The starting design, a minibinder of 74 residues, sat against a bacterial L,D-transpeptidase with its first two helices and the loop between them facing the enzyme. All structures and binding effects described here were predicted by computation, and none was measured.

Target sequence: MAGGALCFAGEPLPKDQQIASALQAAPKELREGAGVLGWTAAGKVVELRKGSNELLCLADDPRDENFSVACYHKDLEPFMARGRELADQGHKGKERHEIRWKDVDEGRVKMVREPRMLYVMAGKGFDAEKGEVIESYLRWVVYVPYATSDSTGLPVASGNEPWLMYPGTAGAHIMISPPKAK

Starting binder sequence: MKFEDFKNKEDARLYLHKQIMEFLKSGKGFGLMDDPNNMSPAALEAYQLLDEFAQTDDEKEQKELYNKIMKIVQ

Co-folded model of the target and the binder:
């Protein structure tokens, strides 16, 4: 049963597999130095590995039916952690975005204005024998808080080009779909 | 709105984008966790189809992709 150890009904992957899968989102040369956050069986985020570079990777949340791992500049962690906290409180969609953005606007959540990278890899699970995310696809995201179409020269609608999502807000970010690897 | 109601591809593309954004704002387009790394399979499929819609000049393919996207986000 290939991939049978991907995710057991709300149970996280073994620590070594959480680390290995989370690192897949990052460029190969940045993986060795990246810190890694993972999940306990109780759904709590814990540090699985300290990093030596600027990247912090987050393993797949076992409670979520989506398989997704990410590596991002560690300065984004307060913003990411607040998003997780709000989700744990039952907030979703527009409400969750607006609460978190207001927290940044009012200084309760630190969010630096300088561009900060987020690498995302989604897929169907992790194949431990191959060390690969199954049917993976990458998205590249650059957070540019409060950026606008005018300030960046970016379109604000999805298409074939990089585009700016949530312009003018604390969560403004550039969405980039990298060329498919072969 | 139906694909035939639009005067050109770009108007249809912008409408589809707005529909996907409304789907995301409703909370149906995200999983439990955050941001671009937590879009549901449905939302991700809708964006992938919109990228295909943007790339094709074949009106038949445009109509098929339009209808697929609308089925996801309605």
């Amino acid at each position: 049963m290939a991939g049978g150890a991907l995710c057991f009904a709300g149970e996280p992957l073994p620590k070594d597999q959480q680390i290995a899968s989370a690192l897949q989102a990052a460029p190969k040369e940045l993986r060795e130095g990246a810190g890694v956050l993972g999940w306990t069986a109780a759904g709590k985020v814990v540090e699985l590995r300290k990093g030596s570079n600027e990247l912090l990777c987050l393993a797949d949340d076992p409670r979520d039916e989506n398989f997704s791992v990410a590596c991002y500049h560690k300065d984004l962690e307060p913003f990411m952690a607040r998003g997780r906290e709000l989700a744990d409180q039952g907030h979703k969609g527009k409400e969750r975005h607006e609460i978190r953005w207001k927290d940044v606007d009012e200084g309760r959540v630190k969010m630096v204005r300088e561009p900060r990278m987020l690498y995302v890899m989604a897929g169907k699970g992790f194949d431990a024998e191959k060390g690969e995310v199954i049917e993976s696809y990458l998205r590249w995201v650059v957070y540019v808080p409060y950026a606008t179409s005018d300030s960046t020269g970016l379109p604000v609608a999805s298409g074939n080009e990089p585009w700016l999502m949530y312009p003018g807000t604390a969560g403004a970010h550039i969405m980039i779909s990298p060329p498919k690897a072969k | 709105m139906k694909f035939e109601d639009f005067k050109n591809k770009e108007d249809a593309r912008l409408y589809l984008h707005k529909q996907i954004m409304e789907f995301l704002k409703s909370g149906k387009g995200f999983g439990l966790m955050d941001d671009p790394n937590n879009m549901s399979p449905a939302a991700l499929e809708a964006y992938q189809l919109l990228d295909e819609f943007a790339q094709t000049d074949d009106e038949k393919e445009q109509k098929e992709l339009y209808n697929k996207i609308m089925k996801i986000v309605q």

In the binder's first helix, Arg13 and His17 hydrogen-bonded to the target backbone in the Val156 to Ser158 stretch, while Met21 rested on target Met165 and Tyr166. The binder loop placed Pro36 against target Leu118, Val141 and His173, and its Asp34 and Asp35 paired with target Arg96 and Arg100. From the second helix, Leu44 met target Tyr137 and Arg139, and Tyr47 met target Ser158 and Trp163. Each subsequent design was compared with its parent, the best design up to that point.

Given p.Leu32Tyr, the design was expected to equal the parent in binding. Leu32, in the binder loop, had lain against target Arg63 and Asp64, with a backbone hydrogen bond to the latter. The tyrosine's backbone bonded to target Arg96 instead, and binder Phe30 and Asp51 gained contacts. These exchanges may have balanced out, and the edit was not kept.

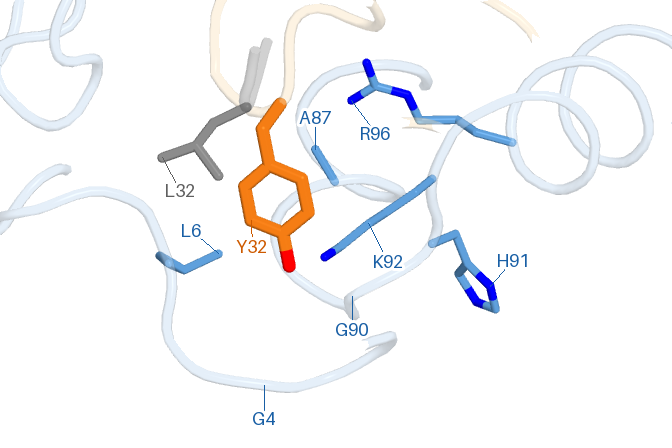
The p.Leu32Tyr site, with the old side chain in gray, the new one in orange and target residues, including His91, Lys92 and Arg96, in blue. In every panel, a dashed line is a polar contact in that particular model; the text goes by what most predictions agree on, which may be fewer bonds.

Modelled with the target, the p.Leu24Ala design appeared to be a weaker binder and was set aside. Leu24, in the first helix, had only grazed target Gly93 and Met165, and the variant could not be placed reliably. Such light contact explained little, although the leucine may have supported the binder's own fold.

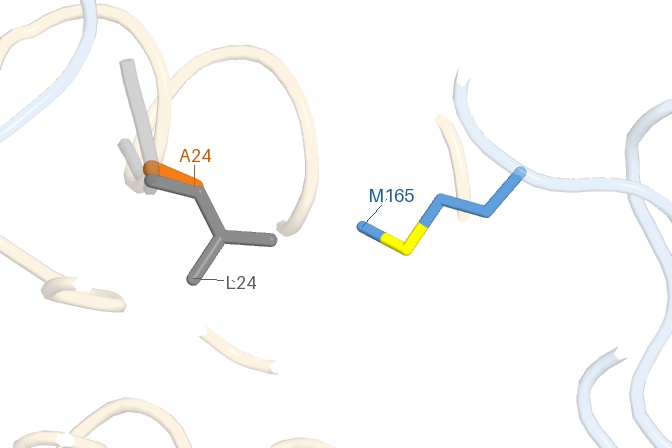
The p.Leu24Ala site beside target Met165.

With p.His17Gln, the binder was expected to bind less tightly. His17 had hydrogen-bonded to the backbone of target Val156 and Ser158 while lying against Ala157 and Trp163. No dependable arrangement emerged for glutamine, which can form hydrogen bonds but perhaps could not replace the packing of a flat ring. Histidine stayed.

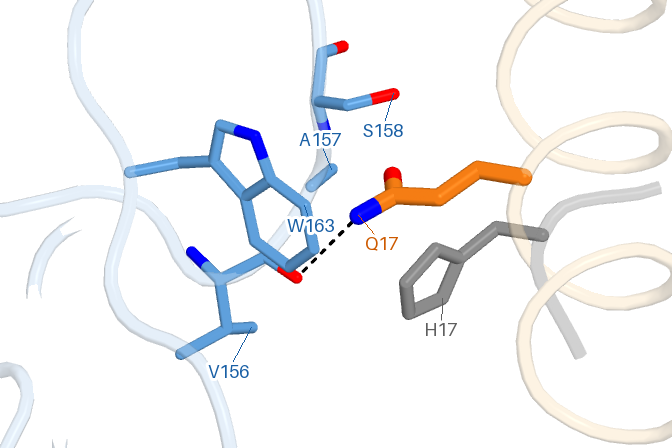
The p.His17Gln site with target Val156, Ala157, Ser158 and Trp163.

The p.Leu32His design was predicted to bind about as tightly as the parent and was not adopted. Histidine settled against target Asn66 and Ser68 rather than Arg63 and Asp64. Together with the tyrosine result, this suggested that the position accepted quite different side chains by changing partners.

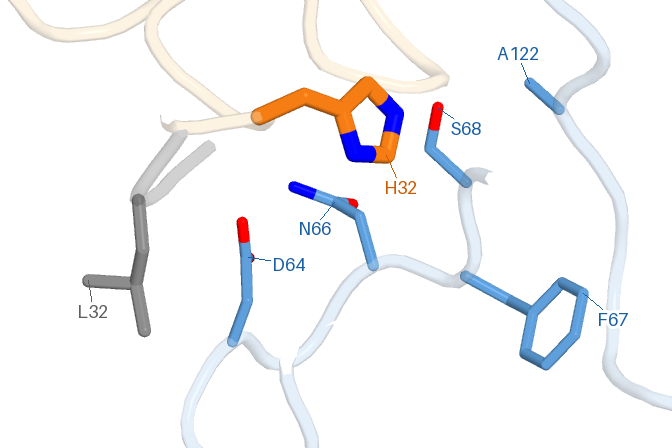
The p.Leu32His site near target Asp64, Asn66 and Ser68, with the parent overlaid on the new pose.

Given p.Leu14Phe and p.Asp34Leu together, the design was expected to fall short of the parent. Leu14, in the first helix, had scarcely reached target Ala157, whereas Asp34 had formed a salt bridge with target Arg96. The variant's placement was uncertain. Either added bulk in the helix or a hydrophobic group in polar surroundings could have been responsible, and neither edit was retained.

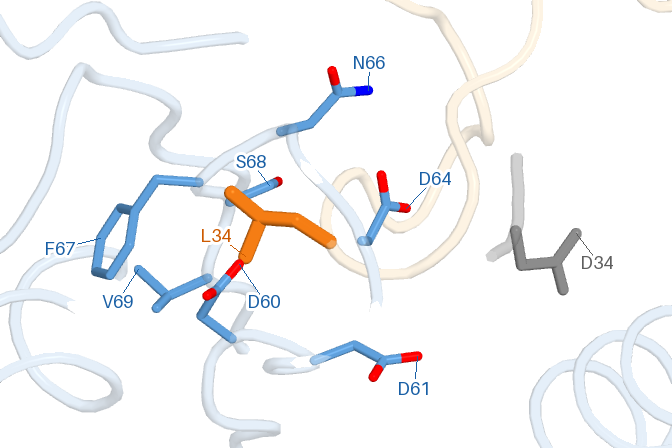
The p.Asp34Leu site near target Asp60, Asp61 and Ser68, with the variant overlaid on the parent's pose.

In the modelled complex, the p.Met33His design seemed much the same as a binder. Met33, in the loop, had contacted target Trp39, Asp61 and Arg84. Histidine merely brushed target Arg96, and binder Leu44 parted from target Arg139. The contacts did not explain why these losses were tolerated, and methionine remained.

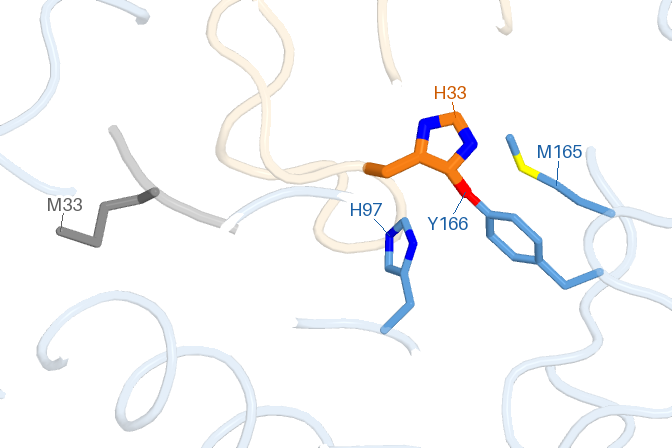
The p.Met33His site with target His97, Met165 and Tyr166, the parent overlaid on the new pose.

With p.Leu44Ala, the binder was expected to bind about as tightly as before. Leu44 had rested on target Tyr137 and Arg139, so that packing may have been dispensable, though the lack of a trustworthy model of the variant left this in doubt. The parent was unchanged.

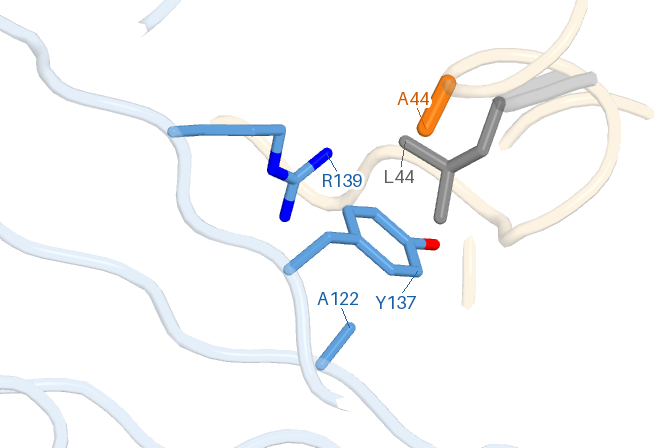
The p.Leu44Ala site with target Ala122, Tyr137 and Arg139.

The design combining p.Asp34Ser and p.Tyr47Phe was predicted to bind more tightly and became the parent. Ser34 gave up the salt bridge to target Arg96 and lightly touched target Leu58 and Asp61, while Phe47 preserved the ring's contact with target Ser158 and Trp163. Binder Asn38 gained target His97, and binder Met33 lost target Arg84. A small, neutral serine may have suited the acidic target loop, and the tyrosine hydroxyl seemed unnecessary, but neither edit was tested alone.

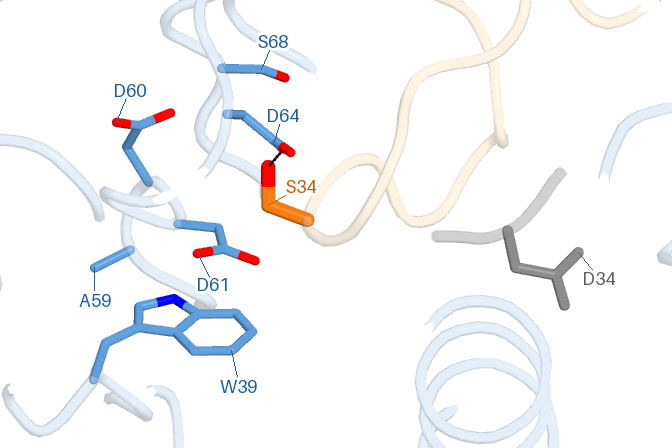
The p.Asp34Ser site near target Asp60, Asp61 and Ser68, with the earlier binder overlaid on the new pose.

Given p.Asp51His, the design was expected to match this new parent. Asp51, in the second helix, had hydrogen-bonded to target Ser177. Histidine bonded instead to the backbone of target Gly159 and leaned on Asn160 and Ser177. Binder Arg13 and Glu45 gained contacts, while binder Gln55 lost its packing against target Asn160. The trade was apparently even, and aspartate was kept.

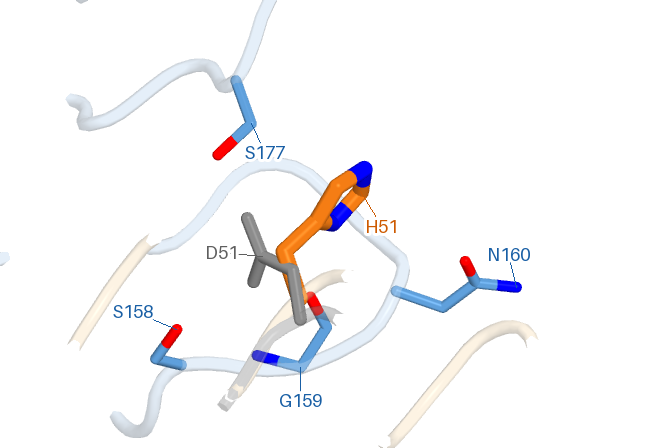
The p.Asp51His site with target Ser158, Gly159, Asn160 and Ser177.

Once modelled, the p.Arg13Ser design appeared to bind more weakly and was dropped. Arg13 had hydrogen-bonded to the backbone of target Ser158, which serine hardly touched, and binder Met21 also lost contact with target Tyr166. Serine was probably too short to span the gap from the first helix.

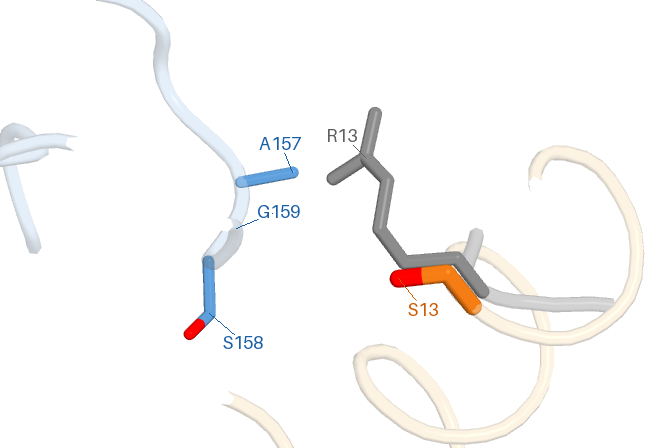
The p.Arg13Ser site with target Ala157, Ser158 and Gly159.

With p.Arg13Tyr and p.Glu45Lys, the binder was expected to bind far less tightly, and both edits were discarded. The arginine that bonded to target Ser158 was again removed, while Glu45, in the second helix, had only skimmed target Tyr137. No reliable complex was obtained. The serine result implicated the loss of arginine, but the rigid ring or the charge reversal could have added to the cost.

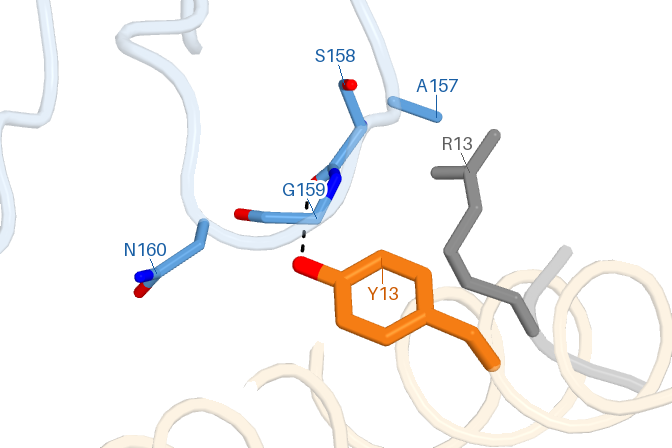
The p.Arg13Tyr site with target Ala157 through Asn160.

The p.Lys25Asp design was predicted to bind more tightly than the parent and replaced it. In the outgoing parent, Lys25 of the first helix had made only glancing contact with target Gly93 and Lys94. Asp25 lay against Lys94 and formed a hydrogen bond between the two backbones, as lysine had in the starting design. That bond therefore did not require aspartate, but exchanging a positive charge for a negative one plausibly eased the approach to the target lysine.

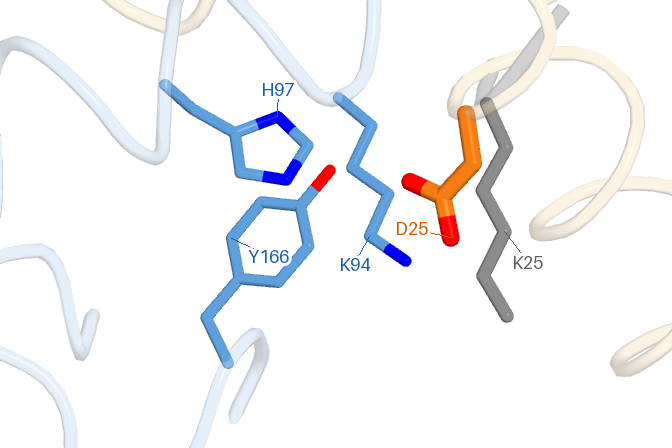
The p.Lys25Asp site with target Lys94, His97 and Tyr166.

Given p.Phe30Asp, the design was expected to surpass the parent, and the edit was carried forward. Phe30, in the binder loop, had leaned on target Lys92, whereas aspartate hydrogen-bonded to the backbone of target Gly93. Binder Asp51 also gained packing and a hydrogen bond at target Asn160. A small, acidic acceptor probably suited this lysine-bearing part of the target better than a hydrophobic ring.

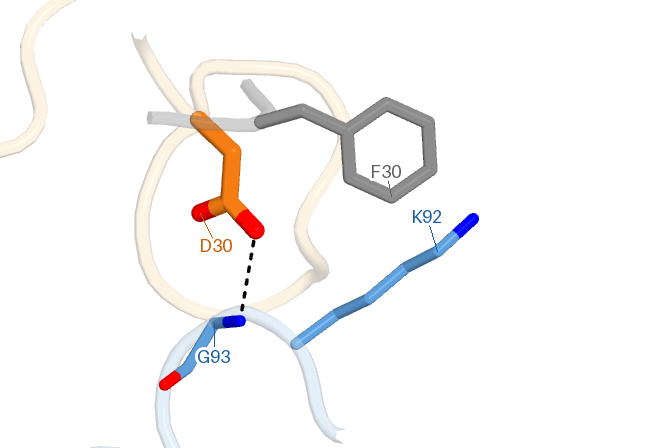
The p.Phe30Asp site with target Lys92 and Gly93.

Modelled in complex, the design with p.Pro36Ile and p.Phe47Ile seemed a much weaker binder and was rejected. Ile36 kept target Ala70, Tyr72 and Leu118 but exchanged Met80 for Leu58 and Val69. Ile47 left target Ser158 and Trp163 for Arg139 and Met175. Despite new polar contacts elsewhere, binder His17 lost its bond to target Val156, and binder Leu32 left target Asn66 and Phe67. Losing proline's rigidity, the aromatic ring or both may have unsettled the interface.

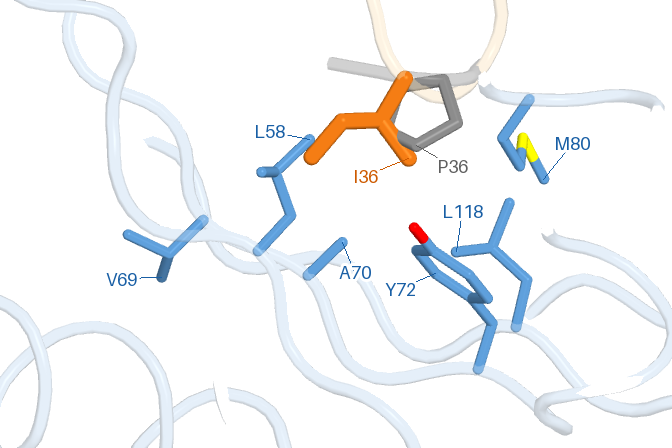
The p.Pro36Ile site among target Leu58, Ala70, Tyr72, Met80 and Leu118.

With p.Leu24Asn and p.Met39Trp, the binder was expected to bind less tightly, so the parent stood. Asn24 added a hydrogen bond to target Tyr166, and Trp39, in the loop, kept target Met165 and Met175 while trading Arg139 for His173. However, binder His17 lost its bond to target Val156, and binder Leu32 withdrew from target Asp64 and Phe67. The large indole may have displaced the binder, although the earlier alanine result suggested that removing Leu24 could be costly by itself.

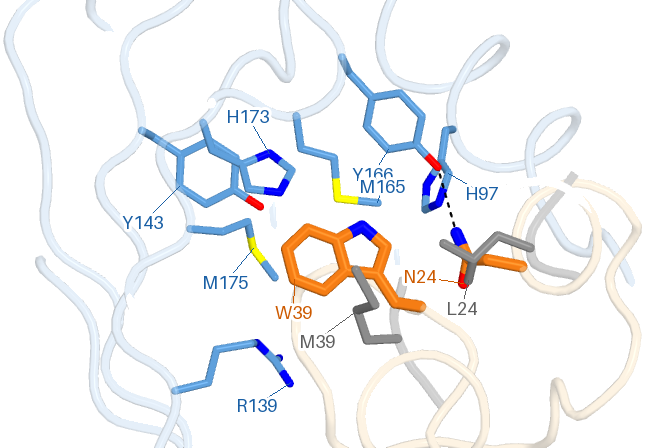
The p.Met39Trp and p.Leu24Asn sites near target Met165, Tyr166, His173 and Met175, with the parent overlaid on the new pose.

The best design overall carried p.Lys25Asp, p.Phe30Asp, p.Asp34Ser and p.Tyr47Phe. It was predicted to bind far better than the starting design, and its interface was modelled with confidence.

Final binder sequence: MKFEDFKNKEDARLYLHKQIMEFLDSGKGDGLMSDPNNMSPAALEAFQLLDEFAQTDDEKEQKELYNKIMKIVQ

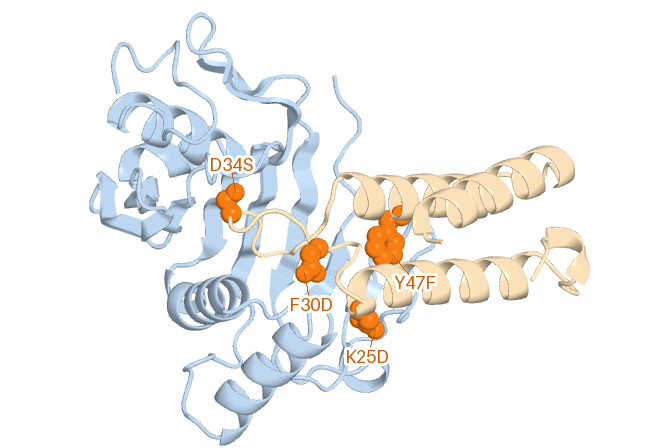
The whole final complex, with the target in pale blue, the binder in pale orange and side chains that differ from the start as orange spheres.

Taken together, the predictions favored a binder that held the target backbone around Ser158 with a long hydrogen-bond donor, Arg13, and a polar ring, His17. They favored aspartates at binder positions 25 and 30, facing the target's Lys92 to Lys94 stretch. On the weaker evidence of paired edits, they also favored phenylalanine at binder position 47 against target Trp163, proline at 36 against target Tyr72 and Leu118, flexible methionine at 39, and serine at 34, which in the final model bonded to the backbone of target Asp61 and Ser68. Binder positions 32, 33, 44 and 51 tolerated the replacements tried. The changes to avoid, by these predictions, were replacing binder Arg13, His17 or Leu24, and setting a positive charge or a hydrophobic ring where the aspartates faced the target's lysines.